# Mutations in a minibinder designed against FlgN

The target was flagella synthesis protein FlgN from Simiduia.

Target sequence: MATPLPFQIAKIIDQECRAASNLLQLLKRESVALSQRNIDELANIIEQKSQELVTLDQAGKQRHALLTQQKLPADDKHWRLLLSRCRDEKLLQLWQSLEQNIKRCKMENETNGKLLARSQRVLDRLTAVLKGQSADTSLYNQKGNHNAGKRTLTYAQA

Starting binder sequence: MKKEIKKLAKFLLRFVSYFIAQVTSAYILYAYFKDHGGEVDDDDEGDFDEEDLEEAIENFQDLKDELEEILEELEEEE

In silico complex, binder last:
């Protein structure tokens, strides 16, 4: 039995909406876990993010395949064209809801990216200190005089 | 002293290795948003793009290599 095109579109968008909603919550949890240096929580989050990314990838491939069945180029512009051709207000509302969730995910992901980049600079600094090669410390010549242990780790979060 | 430096290096190595996984995940997610959202180009403020994530991955991998070298040197001094 042939499934009507609007129904096929709705199933794909609904799958993406659920995955995007789950991903948004994971990104918010990730932001908190990054701020707290909670490595165990980060491990849980990355596994769950991977599951949602697989779902989003599969949905994108399904959209691509549907465009090809309709003899359209497989890109975002033609997906929007296909949606408008259906003249189905429920589909447009679902797509708009997904777009809003995607924008929120993008914002959270950018915030998390900045936190990760900041942590990288701190880690570079700590590693340089461990190698005994820091251009901004006057204590470089104290390899026989151990005094670095008092304050090195307390500010690793900066 | 040598033992404490070794512990710190191992801790940092674990933390760096985990950050590589998180940055890689963020890279994949950014690629999805770019493909899904079309031509969303923030010419002023969107400075965390695909190239920034790629550079971060390379920097963390370099840092991992440095920490591994430190640990190898500390193991040899026994």
């Amino acid at each position: 039995m042939a499934t009507p095109l609007p129904f096929q579109i709705a199933k794909i968008i609904d799958q993406e909406c659920r995955a995007a909603s789950n991903l948004l919550q994971l990104l918010k949890r990730e932001s908190v876990a990054l701020s707290q240096r909670n490595i165990d929580e980060l491990a849980n989050i990355i596994e769950q993010k991977s599951q949602e990314l697989v779902t989003l990838d599969q949905a994108g491939k399904q959209r691509h395949a549907l465009l090809t069945q309709q003899k359209l180029p497989a890109d975002d512009k033609h997906w929007r064209l296909l949606l408008s051709r259906c003249r189905d207000e429920k589909l447009l509302q679902l797509w708009q809801s997904l777009e809003q969730n995607i924008k929120r995910c993008k914002m959270e992901n950018e915030t998390n990216g900045k936190l990760l980049a900041r942590s990288q600079r701190v880690l570079d600094r700590l590693t340089a200190v461990l190698k005994g090669q820091s251009a901004d410390t006057s204590l470089y010549n104290q390899k026989g005089n151990h005094n670095a242990g008092k304050r090195t780790l307390t500010y690793a979060q900066a | 002293m040598k033992k404490e430096i070794k512990k710190l290096a191992k801790f940092l190595l674990r933390f760096v290795s985990y950050f590589i996984a998180q940055v890689t995940s963020a890279y994949i997610l950014y690629a999805y948003f770019k493909d899904h959202g079309g031509e969303v180009d923030d010419d002023d403020e969107g400075d965390f793009d695909e190239e920034d994530l790629e550079e971060a991955i390379e920097n963390f991998q370099d840092l991992k290599d440095e920490l591994e070298e430190i640990l190898e040197e500390l193991e040899e001094e026994e």

All structures and binding effects described here were computed, not measured.

## 1. Alanine 9 to asparagine

Ala9, in the binder's first helix, only grazed target Leu130. Its mutation to asparagine was predicted to be harmless. Asn9 rested more fully against Leu130 but brought no gain, and the parent sequence was kept.

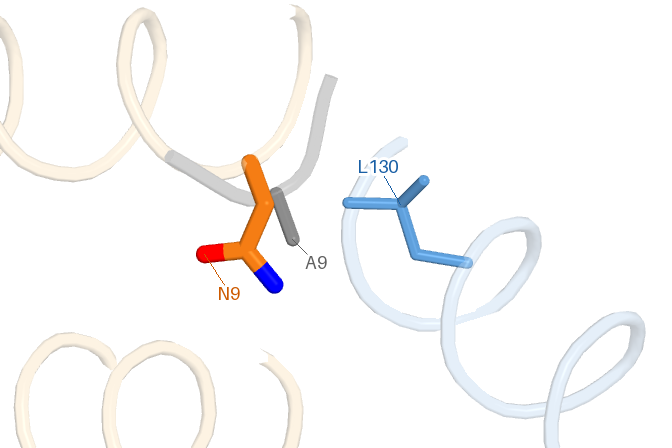
Alanine 9 to asparagine beside target Leu130, with the old side chain in gray, the new one in orange and target residues in blue. These views use one predicted model apiece and draw its polar contacts as dashes; the text goes by what most predictions agree on, which may be fewer bonds.

## 2. Isoleucine 5 to leucine, leucine 67 to glutamine

Binder Ile5 lay at the edge of target Leu130, while Leu67, in the second helix, contacted target Thr127. The pair of mutations was expected neither to help nor to hurt, so the parent stood. Leu5 reached target Leu130 and Gln133, and Gln67 hydrogen-bonded to Thr127. Binder Leu8 lost Leu130, so gains and losses may have cancelled.

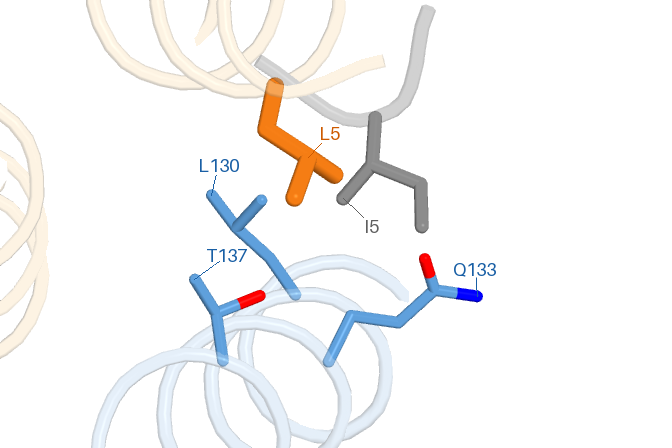
Isoleucine 5 to leucine, with target Leu130, Gln133 and Thr137.

## 3. Valine 23 to serine, alanine 26 to asparagine, tyrosine 32 to phenylalanine, aspartate 41 to glycine

In the first helix, Val23 contacted target Leu116, Ala26 brushed Asn109, and Tyr32 hydrogen-bonded to Glu16 while lying against Leu56 and Ile102. Binder Asp41, in the loop, had no stable partner.

Together the mutations were predicted to be helpful, and this mutant became the parent sequence. Asn26 formed side-chain and backbone hydrogen bonds with target Asn109 and contacted Leu116, from which Ser23 had largely withdrawn. Phe32 settled against target Leu53 and Leu56, and Gly41 grazed Lys103. The paired asparagines plausibly contributed, although no mutation was tested alone.

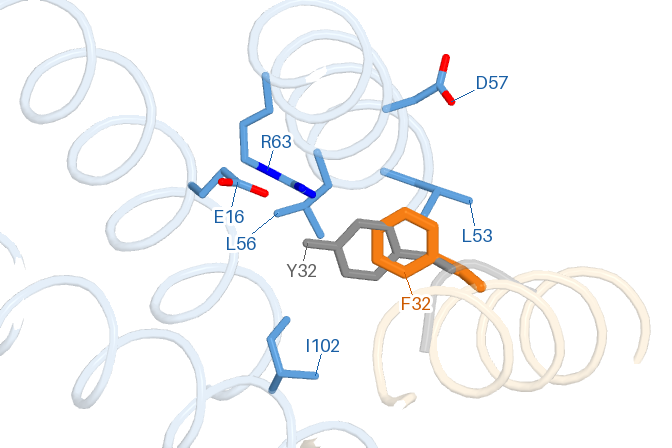
Tyrosine 32 to phenylalanine, with target Glu16, Leu53, Leu56, Asp57, Arg63 and Ile102.

## 4. Leucine 29 to arginine

Leu29, in the first helix, sat among target Leu23, Lys49, Leu53 and Asn109. Arginine here was expected to hurt severely and was not retained. No reliable complex emerged, so its contacts were unknown. A long, charged side chain probably fitted poorly between the target's leucines.

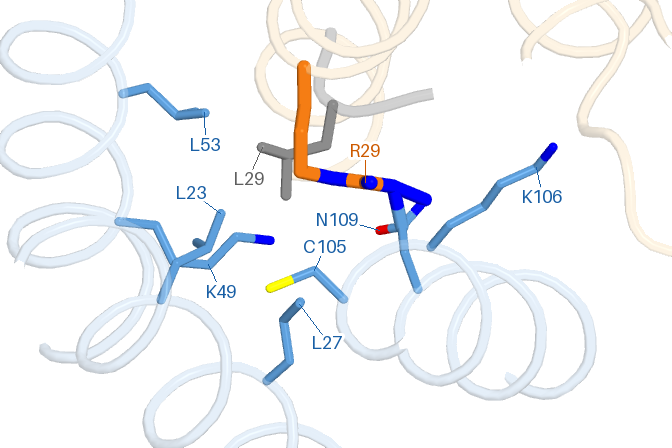
Leucine 29 to arginine, with target Leu23, Leu27, Lys49, Leu53, Cys105, Lys106 and Asn109.

## 5. Histidine 36 to lysine

In the parent, His36 of the first helix made only glancing contact with target Arg63 and Asp76. Lysine was predicted to be helpful and was carried forward. Lys36 merely skimmed Asp76, while binder Phe32 gained target Asp57 and binder Ala56 gained Gln120. The lysine's own contacts did not explain the improvement.

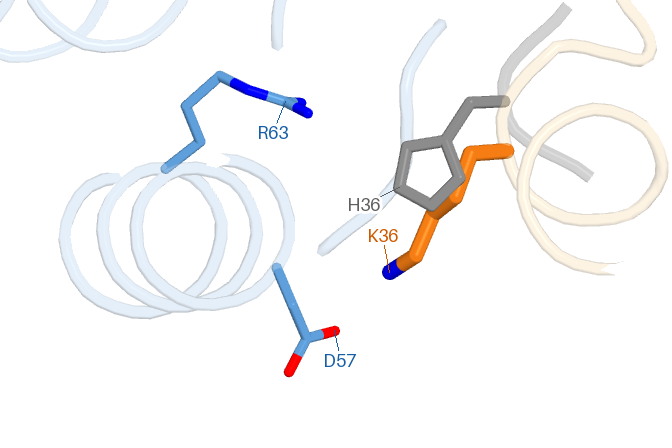
Histidine 36 to lysine, with target Asp57 and Arg63.

## 6. Glutamate 39 to aspartate

The binder's loop residue Glu39 had no lasting contact with the target. Shortening it to aspartate was predicted to be harmless, and the parent was unchanged. Asp39 kept the charge and likewise found no partner.

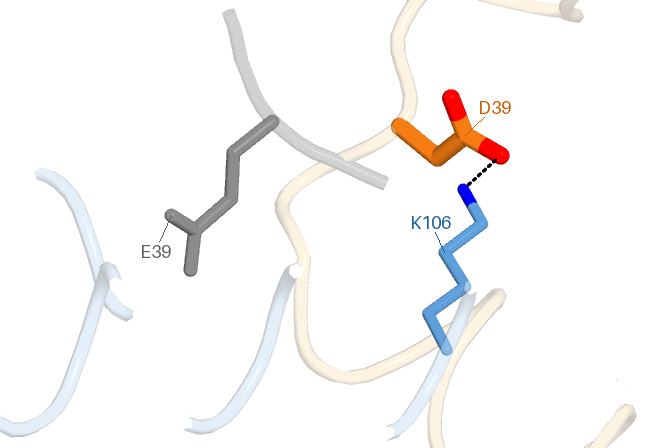
Glutamate 39 to aspartate near target Lys106, with the old binder laid onto the new pose.

## 7. Leucine 12 to asparagine, leucine 29 to glutamine, phenylalanine 32 to methionine, isoleucine 70 to methionine

Binder Leu12 contacted target Leu126, and Leu29 occupied its site between target Leu23 and Leu53. Binder Phe32 covered target Leu53, Leu56 and Asp57, and Ile70, in the second helix, met Lys131.

The combination was predicted to be highly harmful and was discarded. The complex could not be modelled with confidence. Replacing two interface leucines with polar amides may have been the cause, but the four effects could not be separated.

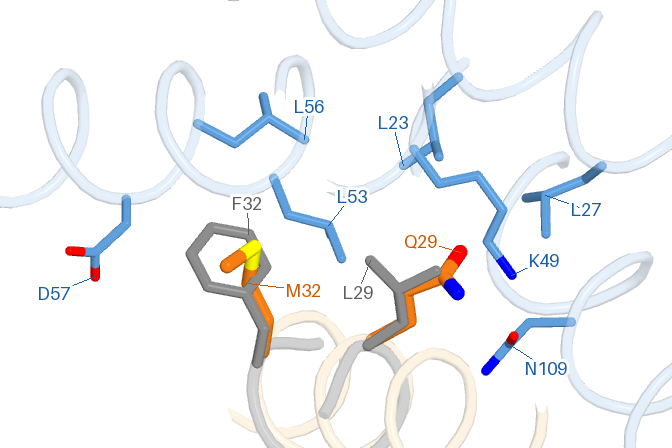
Leucine 29 to glutamine and phenylalanine 32 to methionine, with target Leu23, Leu27, Lys49, Leu53, Leu56, Asp57 and Asn109.

## 8. Phenylalanine 48 to alanine

From the binder's loop, Phe48 lay across target Glu110, Gly113 and Lys114. Alanine was expected to hurt, and the parent was retained. Ala48 held no steady contact, and the salt bridge from binder Asp47 to Lys114 disappeared. The ring probably anchored the loop by covering the surface left open by Gly113, which has no side chain.

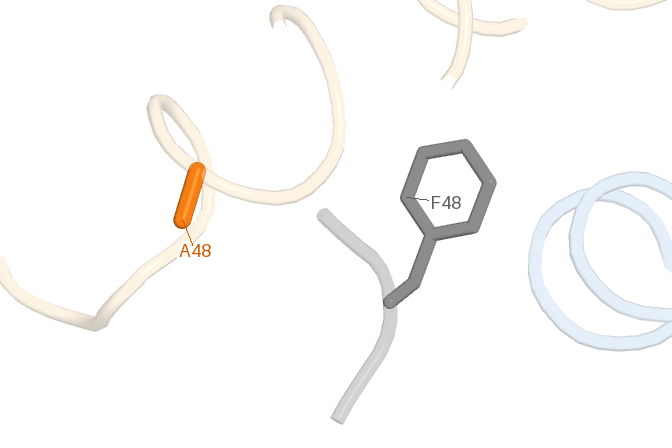
Phenylalanine 48 to alanine, with the old binder laid onto the new pose and no target residue close enough to be drawn.

## 9. Lysine 2 to arginine, phenylalanine 15 to methionine, valine 16 to phenylalanine, asparagine 59 to isoleucine

In the first helix, Lys2 touched target Thr137, Phe15 spanned Arg37, Ile39 and Leu123, and Val16 just reached Leu123. In the second, Asn59 contacted target Gln120.

This mutant was set aside because its mutations were predicted to be very harmful. Arg2 had no stable partner and Met15 kept only Ile39, while Phe16 met Leu123 and Ile59 stayed on Gln120. Binder Ala56 and Leu63 also lost contacts. Removing the ring at 15 or adding bulk at 16 may have unseated the second helix, though neither was isolated.

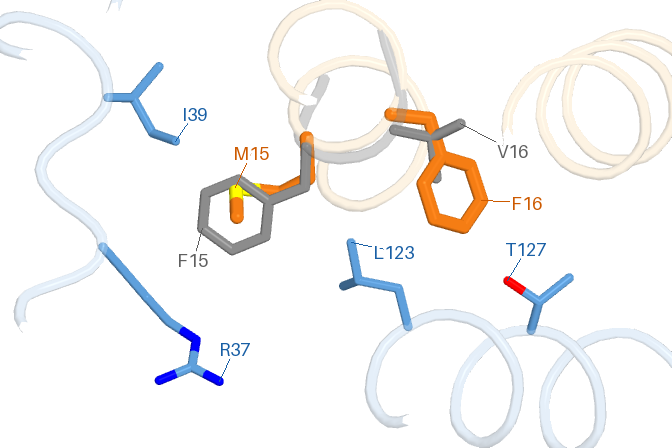
Phenylalanine 15 to methionine and valine 16 to phenylalanine, with target Arg37, Ile39, Leu123 and Thr127.

## 10. Leucine 8 to glutamate

Leu8, early in the first helix, leaned on target Leu130. Glutamate was predicted to be harmless but did not displace the parent. Glu8 kept the contact, perhaps through its methylene groups, with the charge left in solvent.

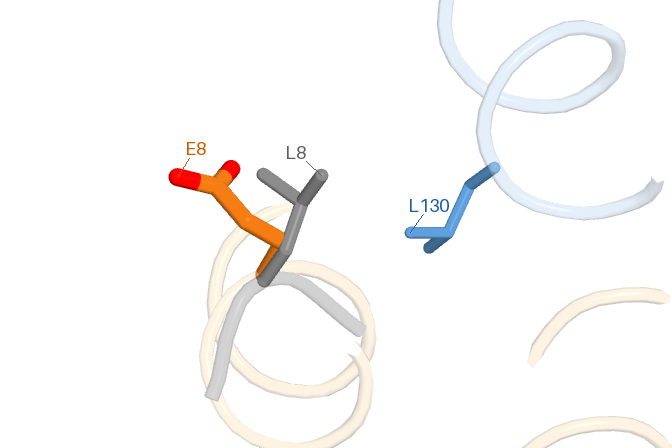
Leucine 8 to glutamate, with target Leu130.

## 11. Leucine 12 to lysine, serine 25 to tyrosine, phenylalanine 32 to isoleucine, phenylalanine 48 to valine

Binder Leu12 adjoined target Leu126, and Ser25 hydrogen-bonded to target Lys49. The rings of binder Phe32 and Phe48 covered the target around Leu56 and Gly113, respectively.

These mutations were expected to hurt badly and were dropped. No trustworthy binding arrangement was found. Shrinking Phe48 had already been unfavorable alone, but a charge beside Leu126, crowding at position 25 or the loss of Phe32 could also have contributed.

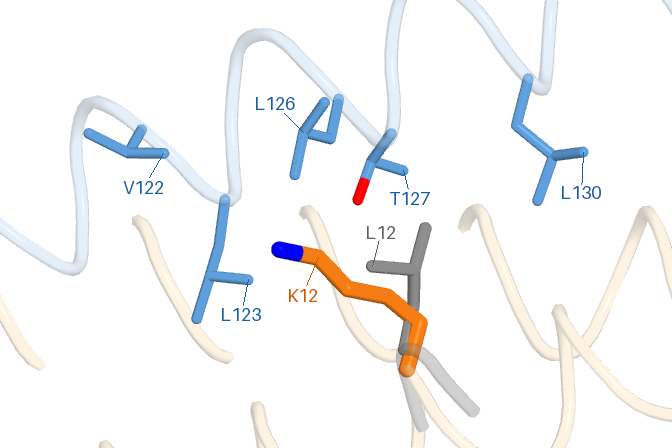
Leucine 12 to lysine, with target Val122, Leu123, Leu126, Thr127 and Leu130 and the mutant laid onto the earlier design's pose.

## 12. Methionine 1 to glutamate

The binder's N-terminal Met1 made no persistent target contact. No real change was predicted with glutamate, so the parent stayed in place. Glu1 was equally unengaged, as might be expected at a loose chain end.

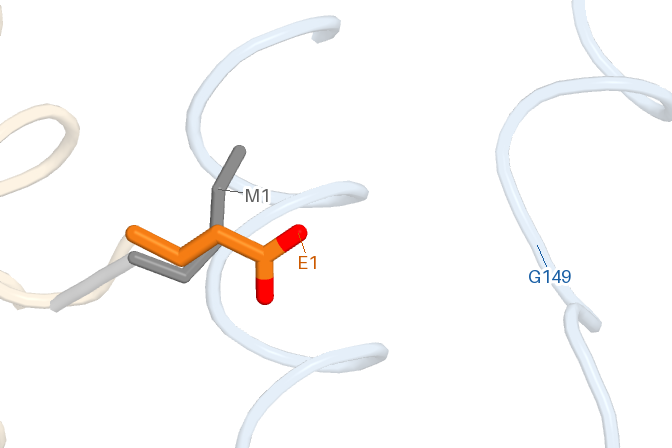
Methionine 1 to glutamate, with target Gly149.

## 13. Phenylalanine 60 to glutamine

Phe60, in the second helix, rested on target Gln120 and Leu123. The mutation was predicted to be harmful and was not adopted. Gln60 hydrogen-bonded to Gln120 but gave up Leu123, and binder Ala56 lost target Ala117 and Gln120. The new bond apparently could not replace the ring's broad nonpolar surface.

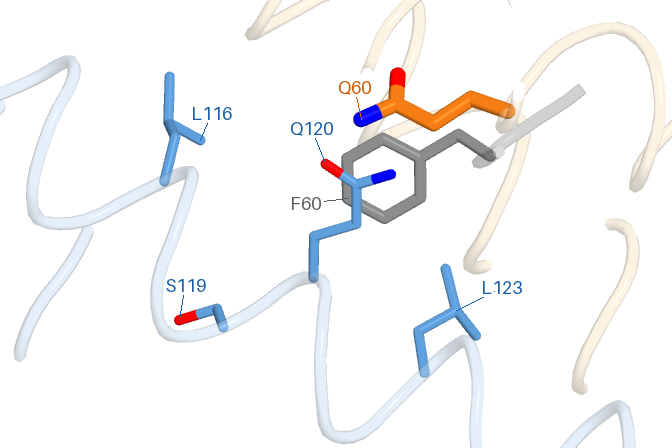
Phenylalanine 60 to glutamine, with target Leu116, Ser119, Gln120 and Leu123.

## 14. Phenylalanine 19 to methionine, glutamine 22 to alanine

Midway along the first helix, Phe19 contacted target Leu34, Leu116, Ser119 and Leu123. Binder Gln22 hydrogen-bonded to target Glu30 and touched Leu42, Ile46 and Leu116.

The two mutations were expected to help, making this mutant the new parent sequence. Met19 retained only Leu34, and Ala22 only Ile46. Elsewhere, binder Arg14 formed a salt bridge with target Asp40, and binder Lys36 reached Ile102. The smaller side chains may have let the helix seat better, but the local contacts did not account for the gain, and neither mutation could be credited alone.

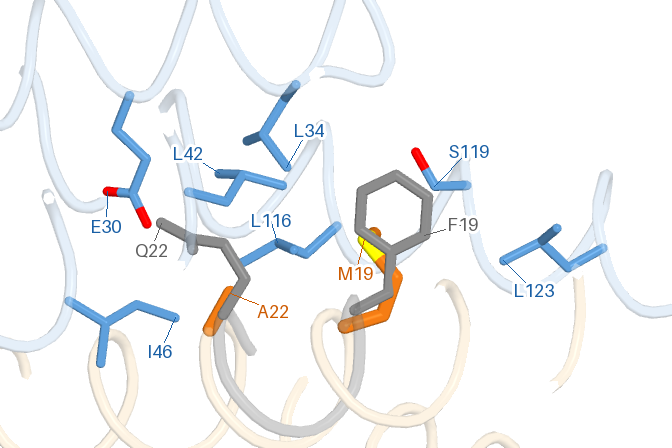
Glutamine 22 to alanine and phenylalanine 19 to methionine, with target Glu30, Leu34, Leu42, Ile46, Leu116, Ser119 and Leu123.

## 15. Leucine 29 to aspartate

Binder Leu29 still lay among target Leu23, Lys49, Leu53 and Asn109. Aspartate was predicted to be strongly harmful, and leucine was kept. Asp29 formed a salt bridge with Lys49 but left both leucines, and binder Lys36 lost its salt bridge with target Glu16. Since charges of both signs had fared badly here, the site probably needed a nonpolar side chain.

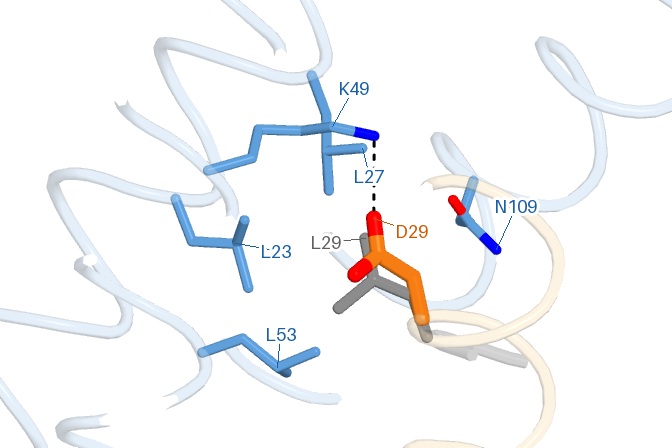
Leucine 29 to aspartate, with target Leu23, Leu27, Lys49, Leu53 and Asn109.

## 16. Leucine 29 to aspartate, leucine 74 to tyrosine

Binder Leu29 filled the same site, and Leu74, late in the second helix, grazed target Ser134. This pair was expected to hurt greatly, and the parent remained. Asp29 paired with Lys49 and touched Asn109, while Tyr74 found no steady partner. Given the preceding mutant, the aspartate was probably sufficient to explain the loss.

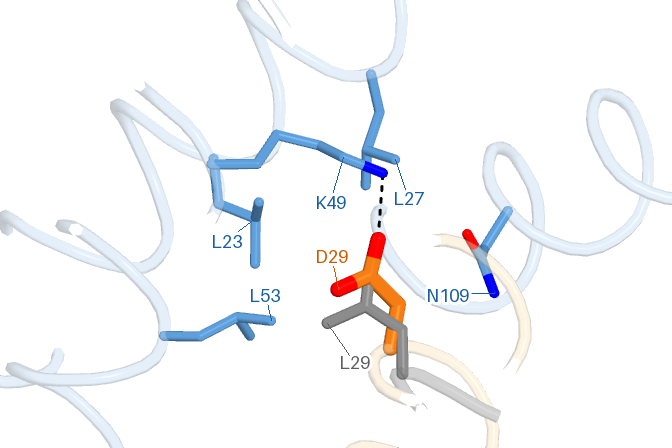
Leucine 29 to aspartate in the double mutant, with target Leu23, Leu27, Lys49, Leu53 and Asn109.

## The best design and what the target favored

Mutant 14 was the best design, with a confidently modelled interface and far better predicted binding than the start. It carried Met19, Ala22, Ser23, Asn26, Phe32, Lys36 and Gly41.

Final binder sequence: MKKEIKKLAKFLLRFVSYMIAASTSNYILYAFFKDKGGEVGDDDEGDFDEEDLEEAIENFQDLKDELEEILEELEEEE

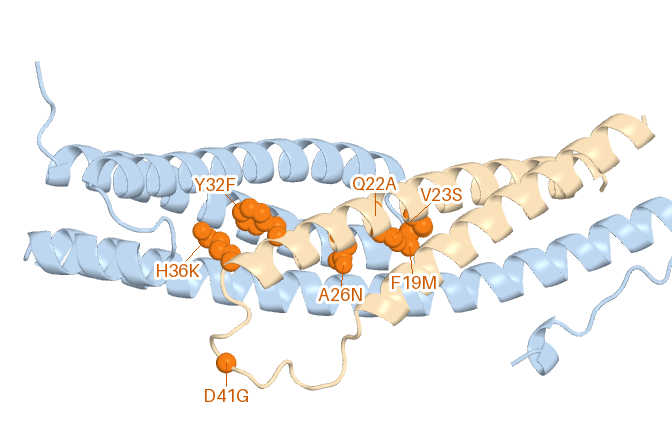
The final complex, with the target in pale blue, the binder in pale orange and side chains differing from the start as orange spheres.

The predictions most clearly favored leucine at binder position 29, against target Leu23 and Leu53, and aromatic rings at 48, over Gly113, and 60, beside Gln120. Lysine was preferred to histidine at 36, where it ultimately paired with target Glu16, although it also lay near the like-charged Arg63.

Combined mutations gave weaker support for nonpolar Leu12, Phe15 and Phe32, for smaller side chains at 19 and 22, and for Asn26 hydrogen-bonding to target Asn109. Binder positions 1, 8, 9 and 39 tolerated the substitutions tried. The predictions argued against placing a charge at 29, shrinking Phe48, or trading the nonpolar packing at 29 or 60 for a single salt bridge or hydrogen bond.